Engineer: The target is bacterial phosphinothricin acetyltransferase: MADYPQHLVHPHRLFDGTEVVIRPIRTEDAALEQDFVRGLSDDSRYNRFMGQLRELAPRKLQYMTTIDYDQHMALIATVMRDGHEVEIGVARYVVTPGSESCEFAIVVDDAWQGTGVAGILMLDLIEAARGKGLKAMVGFVLASNHKMLKFCRQLGFEFHRDMGEGDTVNVVKTL

The starting minibinder is: MTYAERRLARLIALKDRPDAVVRSELGSAMPTLEDAVAVTLEIEKASDETGDPWLEKLWNRAWLMALNAPRN

Folding the sequences together gives this model.
Amino acid sequence: MADYPQHLVHPHRLFDGTEVVIRPIRTEDAALEQDFVRGLSDDSRYNRFMGQLRELAPRKLQYMTTIDYDQHMALIATVMRDGHEVEIGVARYVVTPGSESCEFAIVVDDAWQGTGVAGILMLDLIEAARGKGLKAMVGFVLASNHKMLKFCRQLGFEFHRDMGEGDTVNVVKTL
Amino acid sequence: MTYAERRLARLIALKDRPDAVVRSELGSAMPTLEDAVAVTLEIEKASDETGDPWLEKLWNRAWLMALNAPRN
């Protein structure tokens, strides 16, 4: 039974004064996570395609919220709304078996993009990975996702295209 | 067989290959949002039917890629 890594709980203040807490996800956050996923993007064409992915089966919610904080780390960004915590983003990594590397992914609510939340999430995730002694963080980004690639470059990730078809870019950061 | 079914079969055939090969094949299976959704749902179905931890990890990777797919 893994202890909750309290040392990864970090309050932050965005440029506009909004207070955000970055913290590890836990089992009790299943409803927060489901609400976050359900609330992503309201572009009507996009919603038609993504609606099938927004209702997470209980087992998938368990996979995403019940983690060991060692081989699987997930940090959520939350704000308080009318006395209730609301998730606005998540960054996670999974350690690659038999290696000192991890693979990361990040998703931030559209309404909160451009506010600095994504950067804060990734910096805290990077620090969590360093705290575990990991030596590299790898991301797997579609080549067409120019916004994510620019973001990764700004965070100091290097780009590699030496595997597969060329539809994807591996972004790698030495930790 | 549907597009998604074919792509999932190709991914499963690569299960014992280096992870970078699996990642590359997954990315090539998802050139559009429609394809990304279809492939992710097919992986989810297989994951739910088998309980295979490898498919659960593949599902999570695909799901996150679909959520982050460009909308332009």

Analyst: All structures and binding effects discussed here are predictions, not measurements.

Engineer: Is binding to the target preserved in the variant with binder replacements A20T and L67K?

Analyst: No, predicted binding is reduced. Position 20 is in helix 2 and position 67 in helix 4, but neither design settles reliably on the target, so contacts can't explain the loss. The starting design remains the parent sequence.

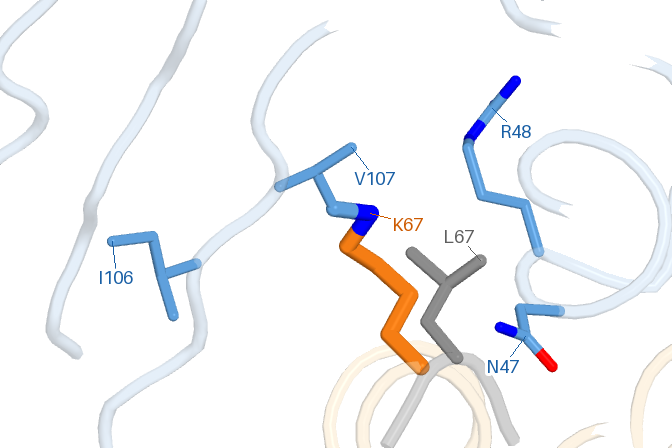
L67K near target Asn47, Arg48, Ile106 and Val107, with the old binder laid onto the new pose, the old side chain gray, the new one orange and target residues blue. These views use one predicted model apiece and draw its polar contacts as dashes; some don't hold up in repeat predictions, and the text doesn't count them.

Engineer: What is the expected affinity change for the S24H variant?

Analyst: None to speak of is predicted. The new histidine in helix 2 only grazes target Phe140 and the stretch around Asp162. The parent sequence keeps Ser24.

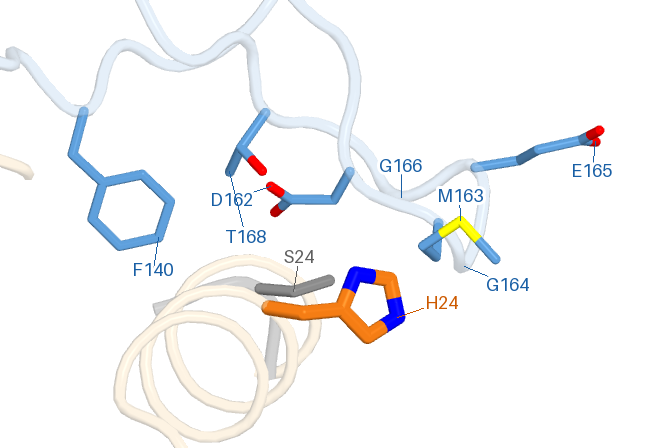
S24H with target Phe140, Asp162 through Gly166, and Thr168.

Engineer: Does the binder bind the target better with E34W?

Analyst: No, it's predicted to bind worse, so Glu34 stays. This trades an acid in helix 3 for a bulky aromatic, but with no dependable placement before or after, the cause is unclear.

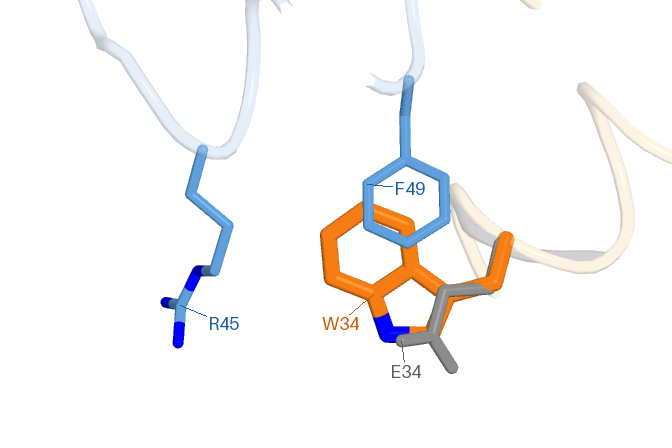
E34W beside target Arg45 and Phe49.

Engineer: What do R23A and K57R do to the strength of the complex?

Analyst: They greatly strengthen the modelled complex, and both enter the parent sequence. The binder now takes a defined position. Its Ala23, in helix 2, rests against target Phe140 and makes a backbone hydrogen bond with target Thr168. Its Arg57, in helix 4, only brushes the target around Val94 and Pro97. Removing the long arginine at 23 may let helix 2 approach, though this round doesn't separate the replacements.

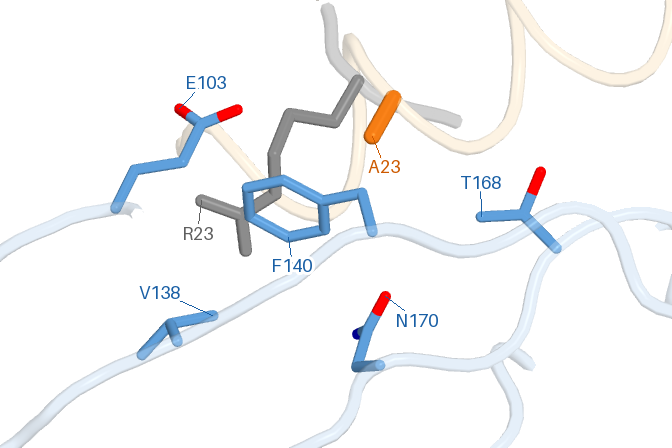
R23A among target Glu103, Val138, Phe140, Thr168 and Asn170.

Engineer: Is binding preserved with G51D and R61N?

Analyst: No, predicted binding is sharply reduced, and neither is kept. Binder Arg61, in helix 4, forms a salt bridge with target Glu103 and leans on target Phe140, while the binder's loop Gly51 skims target Arg59. The variant has no reliable placement. Asparagine is short and neutral, so losing the bridge is a plausible cause, but the loop may also need glycine's flexibility.

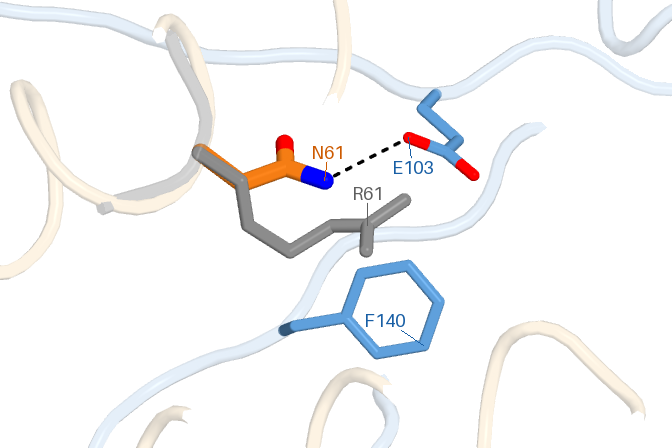
R61N beside target Glu103 and Phe140.

Engineer: What affinity change is expected for T40Y, L41Q and W59L together?

Analyst: A computed decrease, so the parent sequence stands. In helix 3, Tyr40 keeps threonine's contact with target Leu53, adding Phe49 and a hydrogen bond to Lys60. But binder Gln41 largely gives up leucine's packing against target Gln52 and Leu53. In helix 4, Trp59 covers target Leu56, Lys60 and Met64, whereas leucine finds no lasting partner. The binder also shifts, and the lost nonpolar packing probably outweighs the gains.

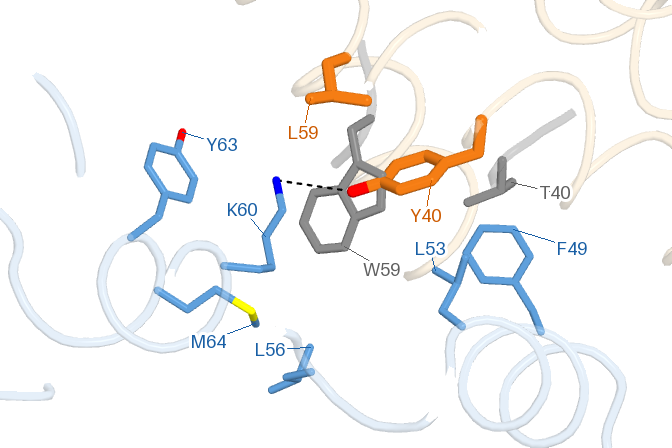
T40Y and W59L with target Phe49, Leu53, Leu56, Lys60, Tyr63 and Met64.

Engineer: Does the binder bind better with W63Y?

Analyst: Yes, it's predicted to bind better, and the replacement is carried forward. This helix 4 tyrosine still lies against target Leu53, Leu56 and Met64, but loses tryptophan's contact with target Val37 and its hydrogen bond to the Leu53 backbone. Those losses don't explain a gain. The smaller ring may let its neighbours settle, since binder Trp59 now reaches target Tyr63 and binder Val37 reaches target Met50.

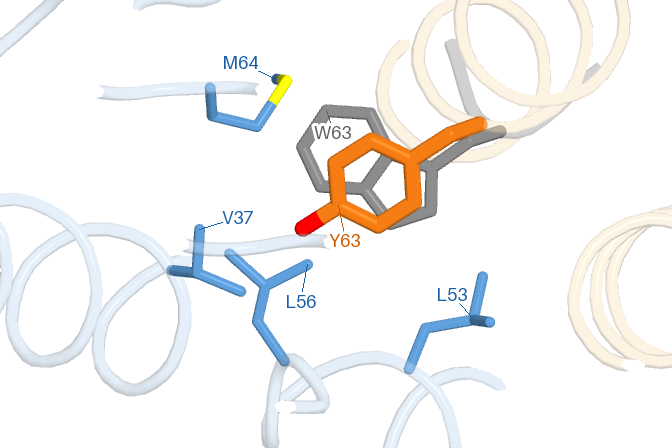
W63Y among target Val37, Leu53, Leu56 and Met64.

Engineer: What does S24L do to the strength of the complex?

Analyst: It weakens the modelled complex substantially, so Ser24 stays. The serine hydrogen-bonds to target Asp162, while leucine merely rests on target Gly164. This spot may prefer a polar side chain. That would fit histidine's neutral result, although that comes from a parent sequence with no settled placement.

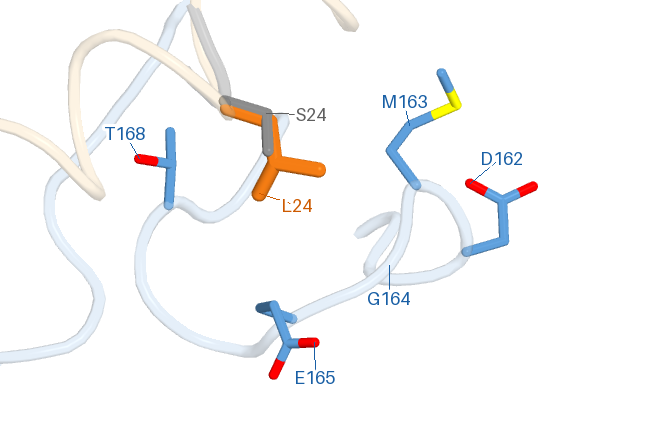
S24L near target Asp162 through Glu165, and Thr168.

Engineer: Is binding preserved in the V37L variant?

Analyst: No, it's predicted to be much reduced, and valine is retained. Binder Val37, in helix 3, fits against target Phe49, Met50 and Leu53. Leucine exchanges Met50 for Gln52, while binder Leu33 loses target Phe49 and binder Leu41 loses target Gln52. The longer side chain seems to disturb an already snug helix face.

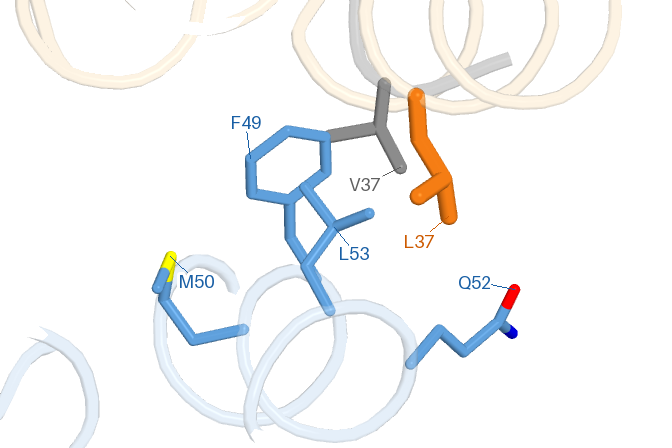
V37L with target Phe49, Met50, Gln52 and Leu53.

Engineer: What is the expected affinity change for A23H?

Analyst: A large predicted decrease, so Ala23 stays. Histidine keeps the contact with target Phe140 and adds a hydrogen bond to target Glu103, but binder Asp19 comes off that phenylalanine. Together with the round that removes Arg23, this suggests there is room for only a small residue.

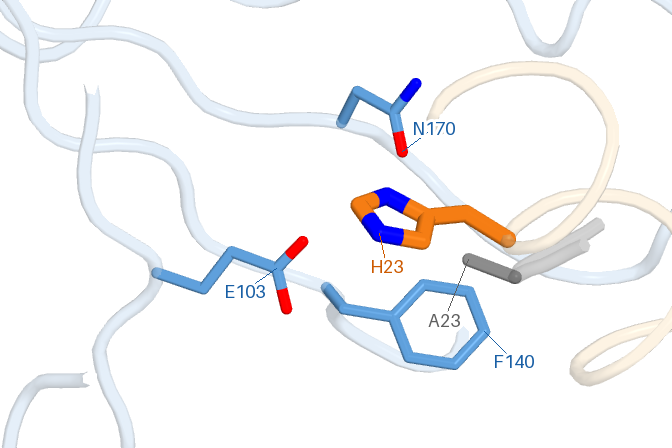
A23H beside target Glu103, Phe140 and Asn170.

Engineer: Does the binder bind better with Y63M?

Analyst: No, computed binding is far worse, and tyrosine remains. Binder Tyr63 spans target Leu53, Leu56 and Met64, while methionine holds only Leu53. Further along helix 4, Leu64 loses target Arg92 and Leu67 loses target Val107. Tryptophan also spans the patch, so a broad, rigid ring appears to matter.

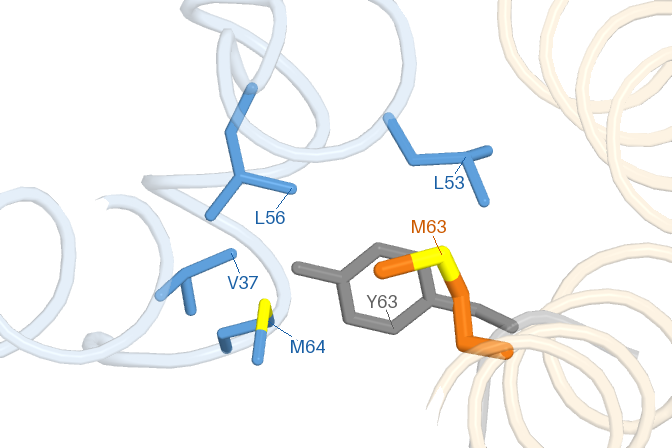
Y63M among target Val37, Leu53, Leu56 and Met64.

Engineer: What does G27E do to the strength of the complex?

Analyst: It greatly weakens the predicted complex and is dropped. Gly27, in helix 2, lightly touches target Leu142, Asp167 and Thr168. Glutamate brings a negative charge close to target Asp162, so repulsion is a likely cause, perhaps along with crowding.

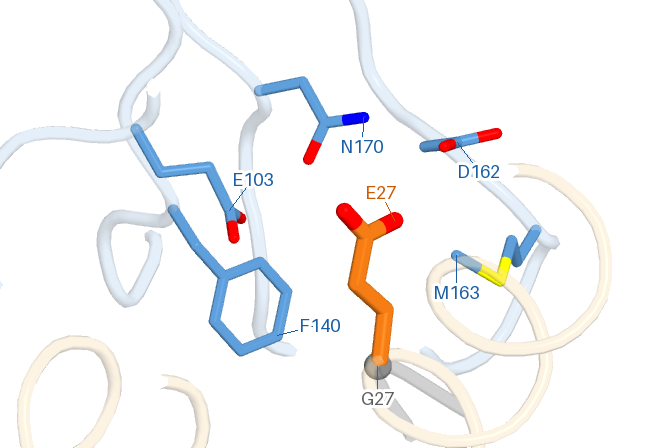
G27E near target Glu103, Phe140, Asp162, Met163 and Asn170, with the old binder laid onto the new pose.

Engineer: Is binding preserved in the A69F variant?

Analyst: Preserved and improved, by prediction, so Phe69 joins the parent sequence. In the loop after helix 4, alanine hardly reaches target Leu142, while phenylalanine packs against it, presumably burying more nonpolar surface. Binder Tyr63 also gains a hydrogen bond to the backbone of target Leu53.

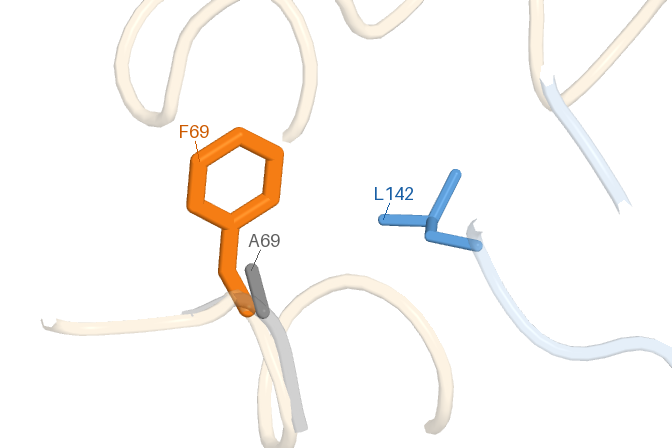
A69F beside target Leu142.

Engineer: What affinity change is expected for S28T, N60L and L64Y?

Analyst: A computed increase, and all three are carried forward. In helix 2, Thr28 hydrogen-bonds to target Asp167, which serine only grazes. In helix 4, Leu60 keeps asparagine's contact with target Tyr63 and adds Arg92. Binder Tyr64 retains leucine's packing against target Arg92 and Ala105, extends to Met64, Val90, Ile106 and Val107, and hydrogen-bonds to Arg92. Filling that mostly nonpolar pocket looks useful, but no replacement can take sole credit.

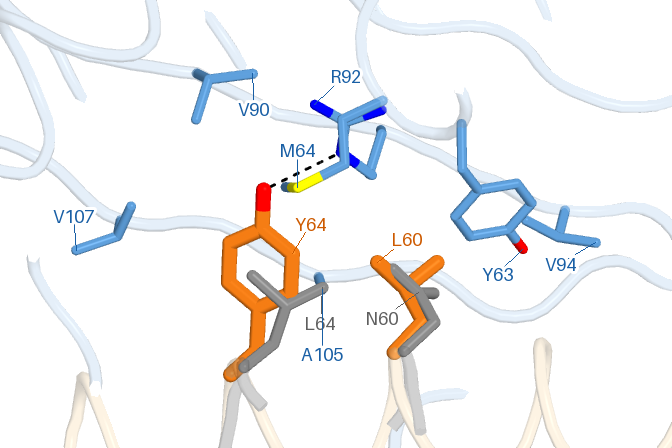
L64Y and N60L with target Tyr63, Met64, Val90, Arg92, Val94, Ala105 and Val107.

Engineer: Does the binder bind better with L60W, R61H and N68T?

Analyst: No, it's predicted to bind worse, so the parent sequence is unchanged. All three sit in helix 4. Trp60 reaches further, adding target Val94 and Glu103 through Ala105, but His61 trades the salt bridge with target Glu103 for a hydrogen bond and leaves Phe140. Thr68 meets target Val107 but loses asparagine's hydrogen bond to the backbone of target Ile106. Binder Tyr64 also loses part of its pocket. Any of these losses could be responsible.

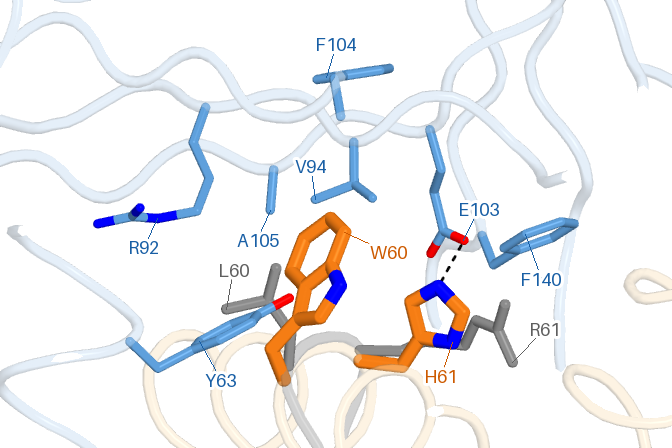
L60W and R61H with target Tyr63, Arg92, Val94, Glu103 through Ala105, and Phe140.

Engineer: What does A9E do to the strength of the complex?

Analyst: Nothing notable in the predictions, and Ala9 stays. Neither residue at this helix 1 position makes lasting contact with the target, which probably explains the indifference.

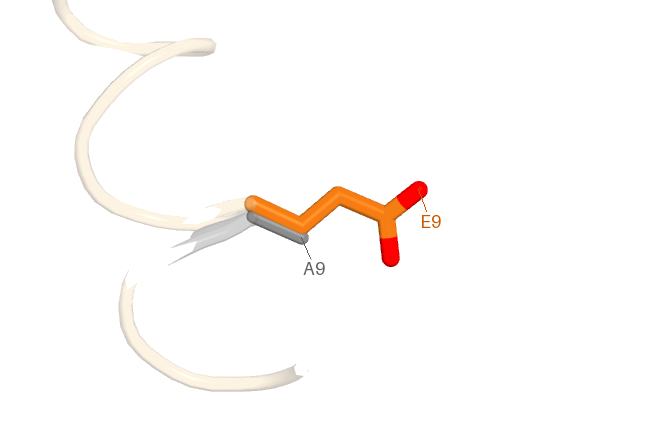
A9E, with no target residue close enough to be drawn.

Engineer: Is binding preserved with L33I and L67A?

Analyst: Yes, predicted binding is essentially preserved, though neither replacement is adopted. In helix 3, Ile33 meets target Tyr46, Phe49 and Met50 just as leucine does. In helix 4, Ala67 gives up target Leu40 and only skims Met50 and Val107, suggesting that Leu67's contact contributes little.

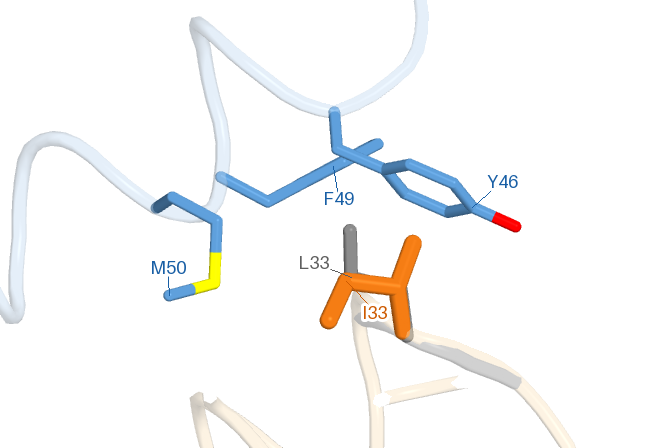
L33I beside target Tyr46, Phe49 and Met50.

Engineer: Which design ranks best overall?

Analyst: The one carrying R23A, S28T, K57R, N60L, W63Y, L64Y and A69F. Its interface is confidently modelled, and it is predicted to bind far better than the start.

Its sequence is: MTYAERRLARLIALKDRPDAVVASELGTAMPTLEDAVAVTLEIEKASDETGDPWLERLWLRAYYMALNFPRN

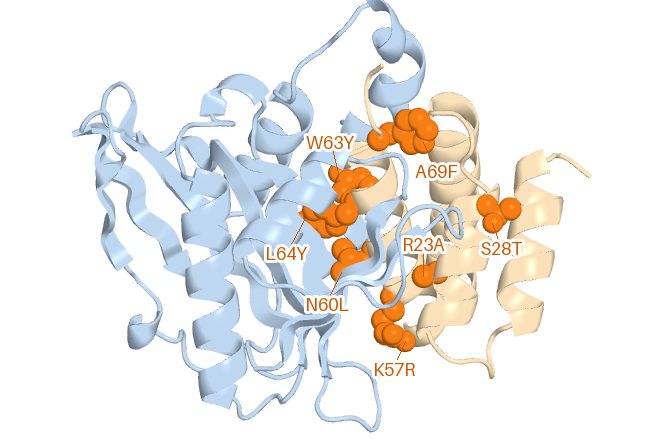
The whole final complex, with the target pale blue, the binder pale orange and side chains that differ from the start as orange spheres.

Engineer: What does this target want from a binder?

Analyst: The predictions favor an aromatic core on helix 4. Binder Trp59 and Tyr63 cover the target's Leu53, Leu56 and Met64 patch, with tyrosine preferred over tryptophan at 63. Binder Tyr64 fills the pocket by target Arg92, with Leu60 alongside, and binder Phe69 covers target Leu142. Polar anchors surround this core: binder Arg61 pairs with target Glu103, binder Asp48 and Glu56 pair with target Lys60, and binder Asn68 hydrogen-bonds to the target backbone.

On helix 3, they favor aliphatic residues at 33, 37 and 41 against the target helix around Phe49 and Leu53, specifically valine at 37. On helix 2, they favor small residues at 23 and 27, and short polar ones at 24 and 28.

They disfavor bulk at 23, leucine at 24 or 37, an acid at 27 and methionine at 63. Variants that replace Trp59 or Arg61 also fare worse, though always alongside other replacements. A new contact seems to help only when the surrounding fit survives.